Mutating a nanobody against a DUF7674 domain-containing protein

The target, a DUF7674 domain-containing protein from Gammaproteobacteria: MIDKEDAIKRLVKAYPYYLDELQRSMSSFLGGEGEILWFMMISSALSTAVTNSFTSNNYEFSDALFLEIENLIENGSQEVSDIVCTGFLESMQNQTKLPSRYWAPLLGKRATDFCKAMDDFHGVKTEGLVCYKA

The starting nanobody (VHH), 119 residues long: EVQLLESGGGLVQPGGSLRLSCAASGRVSYIYLMAWFRQAPGKERELVSEIYRDGDSKYADSVKGRFTISRDNSKNTLYLQMNSLKPEDTAVYYCNALVSVSREYGAYWGQGTLVTVSS

The predicted pose of the binder on its target:
Amino acid sequence: MIDKEDAIKRLVKAYPYYLDELQRSMSSFLGGEGEILWFMMISSALSTAVTNSFTSNNYEFSDALFLEIENLIENGSQEVSDIVCTGFLESMQNQTKLPSRYWAPLLGKRATDFCKAMDDFHGVKTEGLVCYKA
Amino acid sequence: EVQLLESGGGLVQPGGSLRLSCAASGRVSYIYLMAWFRQAPGKERELVSEIYRDGDSKYADSVKGRFTISRDNSKNTLYLQMNSLKPEDTAVYYCNALVSVSREYGAYWGQGTLVTVSS
């Protein structure tokens, strides 16, 4: 299973703008005792990198990114799957100002299923989610 | 299959207290998010409170300071402590959970438990 350190390495390789954001925000991912805040590193930095790039009309590397998102949900440890879903995807659904129609169509089946389940849980709809046949 | 079963509803006087419970059973691998919803007669279902696995929680403005949500992850059980109850709290209360089963996420609902606040 892919652990959280490997997940960051894979995401950096798939989406270079994530590395740029990690480097810009490095101090934000250390706790008061110097510990690494893994949830923040994946959820906040990645969603910020995607949002900034897409807002600038830059979709380079997005296919590679969302393929890796699918891989991490499928083959990551439970912690990695949770951070990708409840950190990154939830941040895209609930915190970013980028309209969902710009990123939601790019999701694979696993990521789409999570976003639909979150929609069902809250009684709302994320626009742009693809209909995958059961 | 995941099943949610609510209990603890009943008739109580204004100013009274009740504690609702919701037990999750079946193929429960991981419960990320749990919530209480309620539906009063003739009204739409509304979110009362929700709680993440780590204990982070949110409340509707109408219940803040009176209701406390909690969960016991070891028992997959959700609780709602309802204090200072008012007649407008009368509703069917539904348990809701966002569950991962074999890496597939789904929302599950209980059948509801009735809370009546009346003199």
């Amino acid at each position: 299973m892919i652990d959280k350190e490997d997940a960051i390495k894979r995401l950096v390789k798939a989406y270079p703008y994530y590395l740029d954001e990690l480097q810009r925000s490095m101090s934000s991912f250390l706790g008061g005792e110097g510990e690494i805040l893994w949830f923040m590193m994946i959820s906040s930095a990645l969603s910020t990198a995607v949002t900034n790039s897409f807002t600038s009309n830059n979709y380079e590397f997005s296919d590679a990114l969302f393929l890796e998102i699918e891989n991490l949900i499928e083959n990551g440890s439970q912690e990695v799957s949770d951070i990708v879903c409840t950190g990154f995807l939830e941040s895209m659904q609930n915190q970013t100002k980028l309209p969902s129609r710009y990123w939601a169509p790019l999701l694979g089946k696993r990521a789409t299923d999570f976003c639909k389940a979150m929609d069902d849980f809250h009684g709302v709809k994320t626009e742009g989610l693809v209909c995958y046949k059961a | 299959e995941v099943q949610l079963l609510e209990s603890g509803g009943g008739l109580v006087q204004p100013g009274g207290s009740l504690r609702l419970s919701c037990a999750a059973s079946g193929r429960v691998s991981y419960i990320y998010l749990m919530a209480w919803f309620r539906q009063a007669p003739g009204k739409e279902r509304e979110l009362v409170s929700e709680i993440y696995r780590d204990g982070d929680s949110k409340y509707a403005d109408s219940v803040k300071g009176r209701f406390t949500i909690s969960r016991d992850n070891s028992k997959n059980t959700l609780y709602l402590q309802m204090n200072s109850l008012k007649p407008e709290d009368t509703a069917v209360y539904y348990c809701n959970a966002l569950v991962s089963v074999s890496r597939e996420y789904g929302a599950y609902w209980g059948q509801g438990t009735l809370v009546t606040v009346s003199s």

The site is helical. One stretch of the target supplies I73, E74, Q78, S81, D82, C85, T86 and E90, another supplies R110, D113, F114, A117, M118, D120, F121 and H122, and F39 adds to the surface. Numbering is sequential along each chain and follows no antibody scheme. All structures and outcomes here are model predictions, and none has been checked at the bench. Each variant is built on the running best and compared with it.

The first variant changes two residues in the binder's CDR1, Y to W at position 30 and L to G at position 33. Y30 lies against the target's Q78 and D82 and hydrogen bonds to D82, while L33 rests on the target's F121. The pair is far inferior by the score, and no reliable binding pose emerges. Tryptophan lacks tyrosine's hydroxyl and glycine has no side chain to cover F121, so either could be responsible.

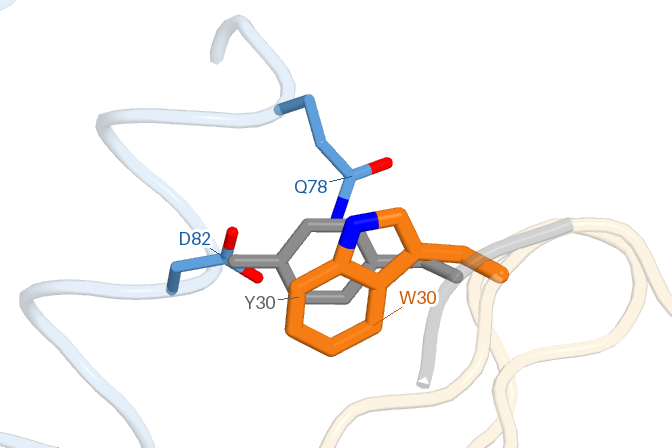
Y to W at binder position 30 beside the target's Q78 and D82, with the old side chain gray, the new one orange and target residues blue. Each close-up shows one of several predicted models, with close polar atoms joined by dashes; the text follows the consensus of the predictions, so the two can differ.

Next comes Y to I at position 32, also in CDR1, where the tyrosine leans on the target's T86. This outperforms the start in silico and becomes the running best. The isoleucine only grazes T86, but the binder's L33 now reaches the target's M118 and its Y52 settles against T86. Perhaps the smaller side chain lets its neighbors seat better in this background, although the binder's E50 also ends up near the target's like-charged E90.

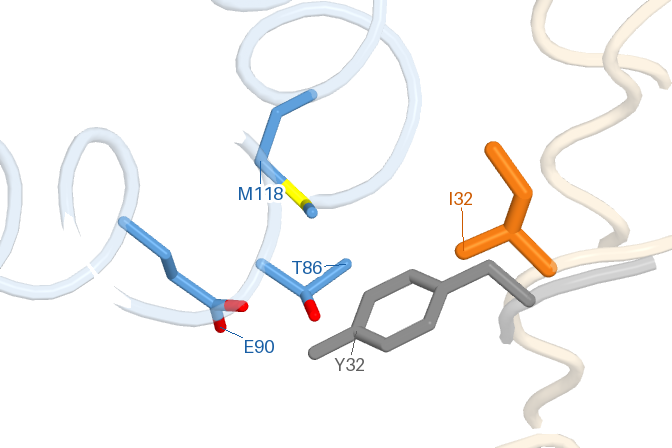
Y to I at binder position 32, with the target's T86, E90 and M118.

In CDR3, L to F at position 98 is paired with R to G at position 103. L98 sits on the target's A117, M118 and F121, and R103 hydrogen bonds to the target's backbone at I73 and G76 and, through its own backbone, to R110. The variant underperforms badly in silico and cannot be placed with confidence. A rigid ring may not fit the leucine's space, and glycine both removes the arginine side chain and loosens the loop.

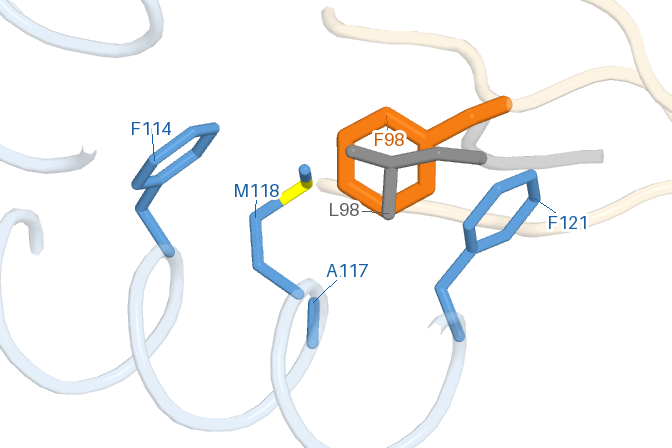
L to F at binder position 98, with the target's F114, A117, M118 and F121.

Another CDR3 pair is N to P at position 96 and Y to L at position 105. N96 touches the target's F121, and Y105 lies across its D113 and F114. By the score the result is far inferior, with no dependable pose. Proline could distort the base of the loop, or leucine could be a poor substitute for a flat ring.

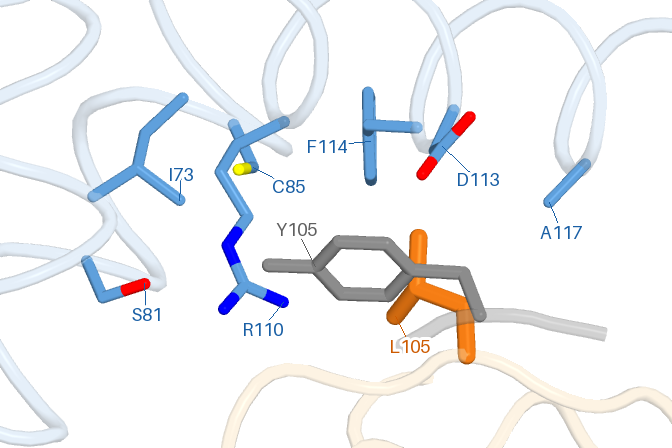
Y to L at binder position 105, with target residues including C85, D113 and F114.

The following variant takes S to R at position 100 and Y to F at position 105. S100 has no lasting contact with the target, and Y105 is still on the target's D113 and F114. This one is superior by the score, and both mutations are carried forward. R100 hydrogen bonds to the target's S81 and the backbone of I73. F105 keeps the old contacts, adds I73 and C85, and makes a backbone hydrogen bond to D113. Meanwhile the binder's R103 trades its bonds to the target's I73 and G76 for a salt bridge with E74, though it sits near the positive R110. Arginine's reach and a less polar ring in a partly hydrophobic spot could both help, and their shares cannot be separated.

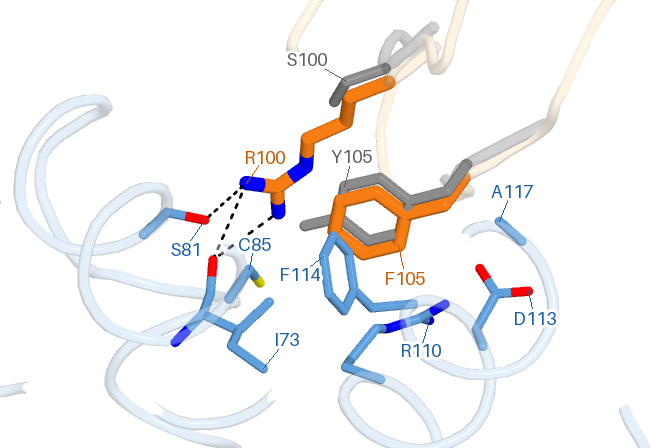
Y to F at binder position 105 and S to R at position 100, with target residues including I73, S81, C85 and F114.

Now I to Y at position 32 restores the original residue, alongside R to S at position 53 in CDR2. I32 only brushes the target's D82 and T86, and R53 has no stable partner there. The score is essentially unchanged, so neither is kept. Y32 hydrogen bonds to the target's S81 and contacts D82, T86 and F114, and S53 hydrogen bonds to D82. Those gains may be offset by the binder's F105 losing its C85 contact and its bond to D113, and by its E104 approaching that same acidic D113.

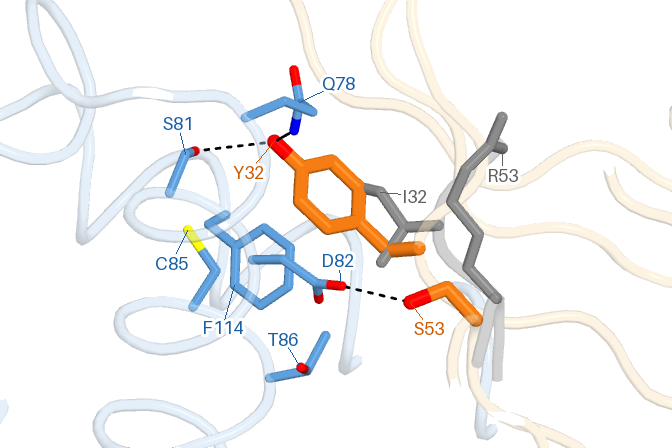
I to Y at binder position 32 and R to S at position 53, with target residues including S81, D82, T86 and F114.

Three mutations then go in together: Y to L at position 52, N to L at position 96 and G to A at position 106. Y52 contacts the target's T86 and hydrogen bonds to its E90, N96 rests on its F121, and G106 just reaches its A117. In silico this underperforms by a wide margin, and the pose is uncertain. Leucine offers E90 no polar partner, which is one plausible cost, but either CDR3 mutation could also disturb the fit.

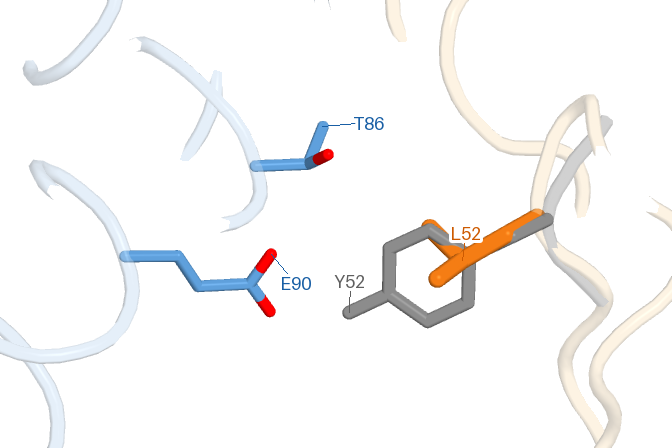
Y to L at binder position 52, overlaid on the earlier design's pose, with the target's T86 and E90.

I to Y at position 32 and R to S at position 53 are tried again, now with Y to K at position 52. Beforehand, I32 skims the target's D82 and T86, R53 holds nothing steadily, and Y52 contacts the target's T86 and hydrogen bonds to E90. The combination outperforms the running best in silico and replaces it. K52 forms a salt bridge with E90, hydrogen bonds to the backbone of T86 and lies against F39. Y32 bonds to the target's Q78 and S81 and covers D82, C85, T86 and F114, while S53 bonds to D82. The binder's L33 and E50 also gain packing, though R100 lets go of the target's I73 and S81. Since the other two mutations were neutral as a pair, the lysine makes the difference in this background, probably by putting a positive charge beside E90.

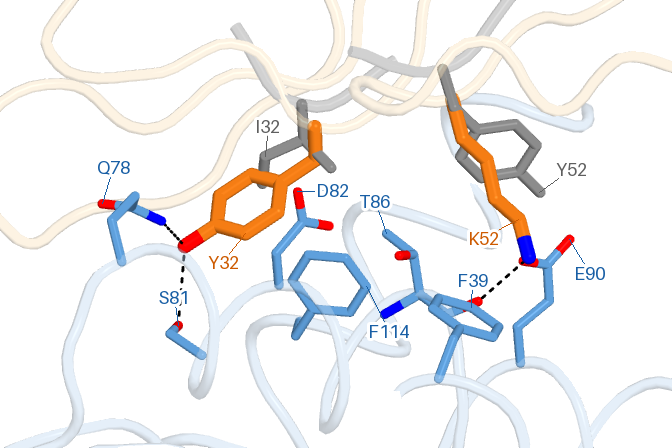
I to Y at binder position 32 and Y to K at position 52, with target residues including F39, S81, T86 and E90.

The next variant has Y to W at position 30, Y to N at position 32 and E to N at position 50. Y30 holds the target's Q78 and D82, Y32 spans the patch from Q78 to F114, and E50, in CDR2, contacts the target's F121 and hydrogen bonds to H122. It proves far inferior by the score. W30 still packs but loses the hydrogen bond to D82. N32 bonds to D82 and otherwise keeps only F114, and N50 hardly reaches H122. Removing the negative charge near E90 apparently cannot make up for these combined losses.

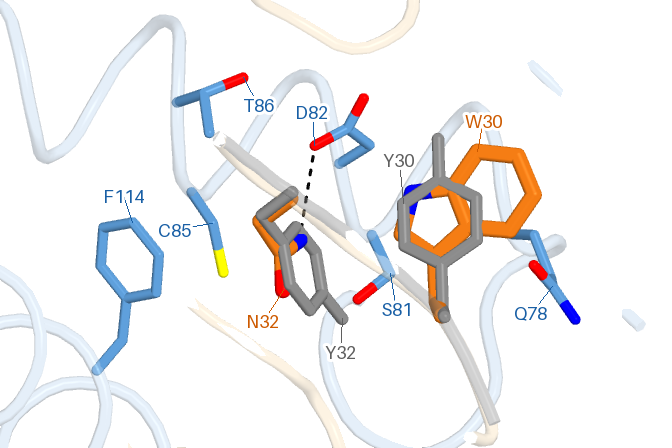
Y to N at binder position 32 and Y to W at position 30, with target residues including Q78, D82, T86 and F114.

S to D at position 29 in CDR1 comes with V to A at position 99 and S to D at position 102 in CDR3. None of the old residues touches the target consistently. The variant performs on a par with the running best in silico. The new residues stay clear too. The binder's R100 swaps the target's Q78 for a salt bridge with E74, and its E104 pairs with the target's R110, with no net benefit.

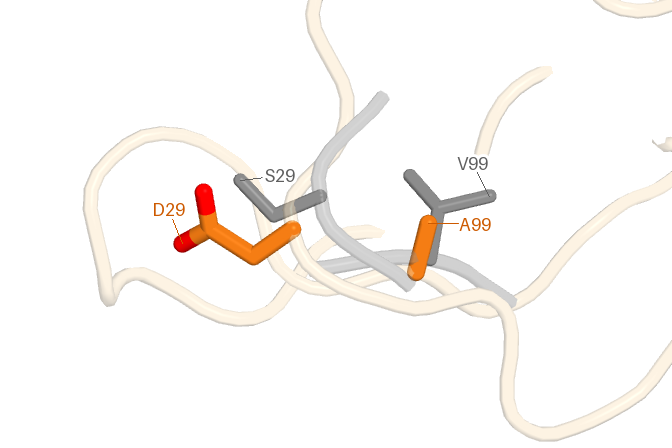
S to D at binder position 29 and V to A at position 99, with no target residue near enough to draw.

S to D at positions 29 and 102 is then combined with E to D at position 104, another CDR3 residue that, like the serines, has no steady contact. Again the score is level. The aspartates find no partners, and an added hydrogen bond from the binder's N96 to the backbone of the target's F121 brings no evident gain.

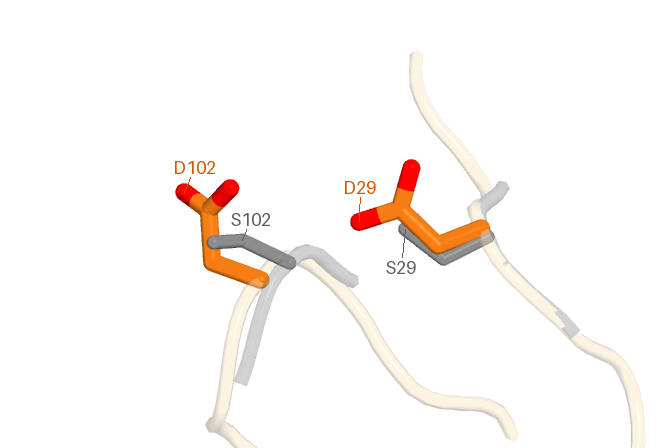
S to D at binder positions 29 and 102, with no target residue in drawing range.

Taken alone, S to D at position 29 replaces a serine that stays off the target. By the score it is a tie. The aspartate makes no regular contact either, suggesting that this position lies outside the interface.

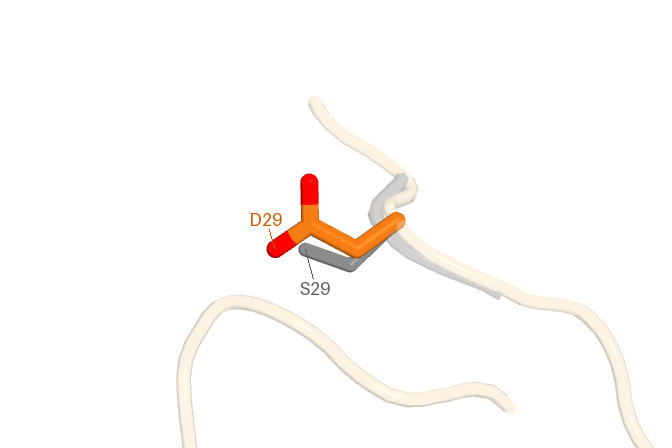
S to D at binder position 29, with no target residue close enough to show.

D to S at position 54 and K to N at position 58, both in CDR2, join E to D at position 104. D54 grazes the target's F39, K58 grazes its E90, and E104 has no steady partner. In silico, little changes. None of the replacements engages the target, and the binder's E50 loses its packing on the target's F121, so these contacts seem to count for little.

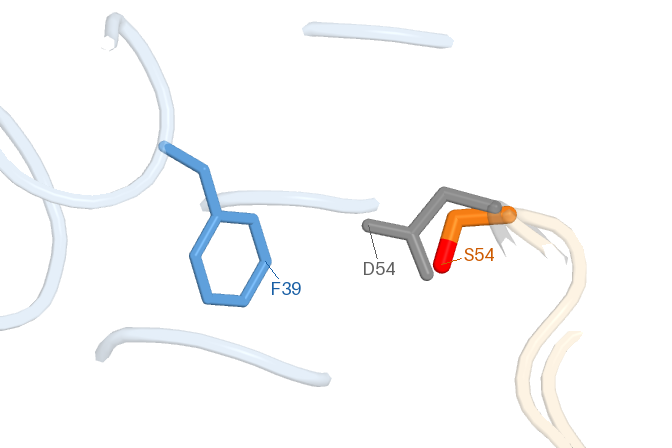
D to S at binder position 54, with the target's F39.

Another variant uses just K to N at position 58, which lightly touches the target's E90, and E to D at the noncontacting position 104. It is neither superior nor inferior by the score. Both new residues stay off the target, and the bond from the binder's N96 to the target's F121 backbone reappears. Unlike K52, K58 is probably too peripheral to profit from E90.

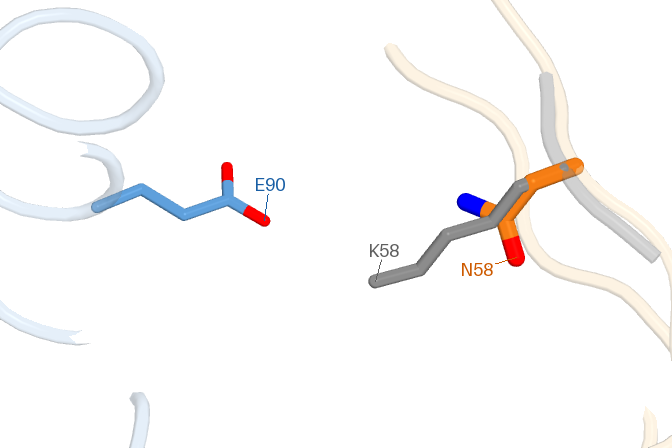
K to N at binder position 58, with the target's E90.

K to N at position 58 is also paired with S to D at position 102, replacing the lysine that brushes the target's E90 and a serine with no regular contact. This matches the running best in silico. Neither newcomer holds on to the target, which fits both positions being marginal.

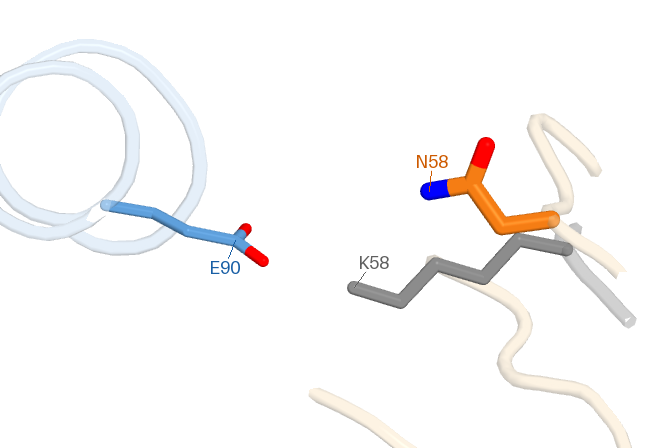
The target's E90 beside K to N at binder position 58.

Within CDR3, N to L at position 96, L to M at position 98 and R to E at position 103 are made together. N96 touches the target's F121, L98 covers its F114, A117, M118 and F121, and R103 forms a salt bridge with its E74 while lying near R110. The trio underperforms heavily in silico. L96 retains F121, M98 loses M118, and E103 pairs with R110 instead of E74. The binder's Y32, L33 and E50 each lose a contact too. The new charge pair may be a poor trade for looser packing, but no single mutation can be blamed.

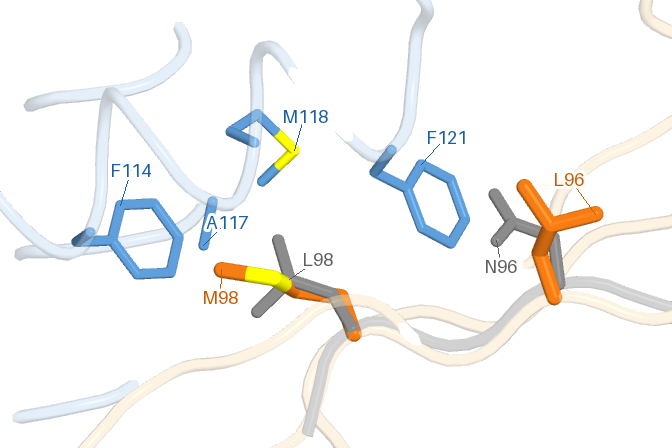
L to M at binder position 98 and N to L at position 96, with the target's F114, A117, M118 and F121.

E to D at position 104 is tried by itself, where the glutamate has no lasting contact with the target. The score stays about where it was. The shorter acid has no steady partner either, which likely explains the indifference.

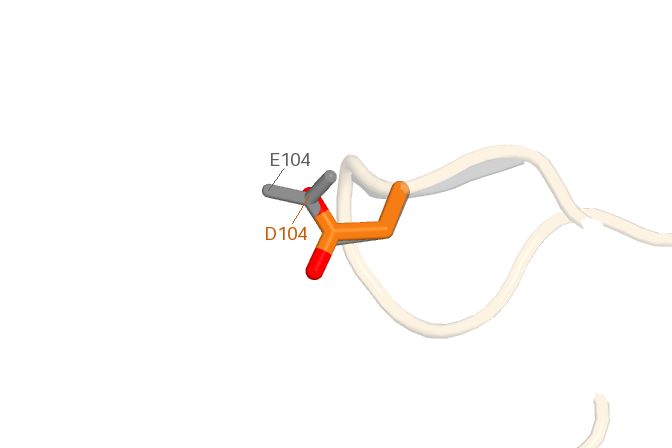
E to D at binder position 104, with no target residue near enough to appear.

The overall best is the variant that introduced K52. It is far superior to the start by the score and has a confidently predicted interface. It carries Y to K at position 52, R to S at 53, S to R at 100 and Y to F at 105, with position 32 back at its original tyrosine.

Its sequence is: EVQLLESGGGLVQPGGSLRLSCAASGRVSYIYLMAWFRQAPGKERELVSEIKSDGDSKYADSVKGRFTISRDNSKNTLYLQMNSLKPEDTAVYYCNALVRVSREFGAYWGQGTLVTVSS

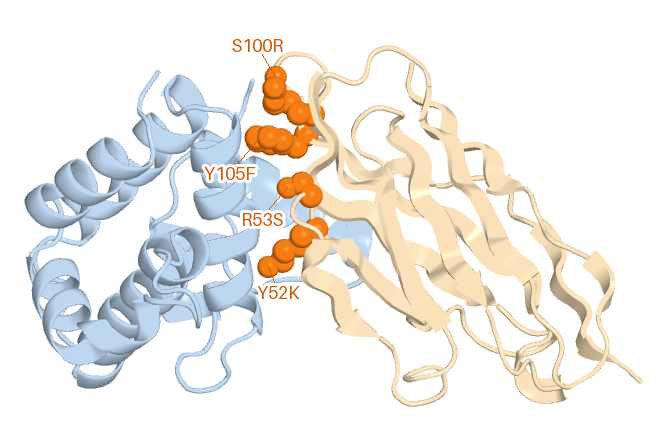
The whole final complex, with the target pale blue, the binder pale orange and side chains that differ from the start as orange spheres.

For this target, the predictions favor hydrophobic cover over F114, A117, M118 and F121, supplied by the binder's L33, L98 and F105, with the small A35 and A107 also against F121. They favor positive side chains that reach the target's acids, most clearly K52 at E90 and, with less certainty, R103 at E74. The target's Q78, S81 and D82 suit hydrogen-bonding partners, here the binder's Y30, Y32, S53 and R100, and its H122 pairs with the binder's E50. The best choice at binder position 32 depends on its surroundings, since isoleucine helps in the starting design and tyrosine serves in the final one.

The predictions argue against trimming the binder's L33 to glycine, putting tryptophan at 30 or leucine at 52 or 105, and replacing E50, N96, L98 or R103, although each warning rests on variants with several mutations. The substitutions tried at binder positions 29, 54, 58, 99, 102 and 104 appear tolerated but offer no predicted gain.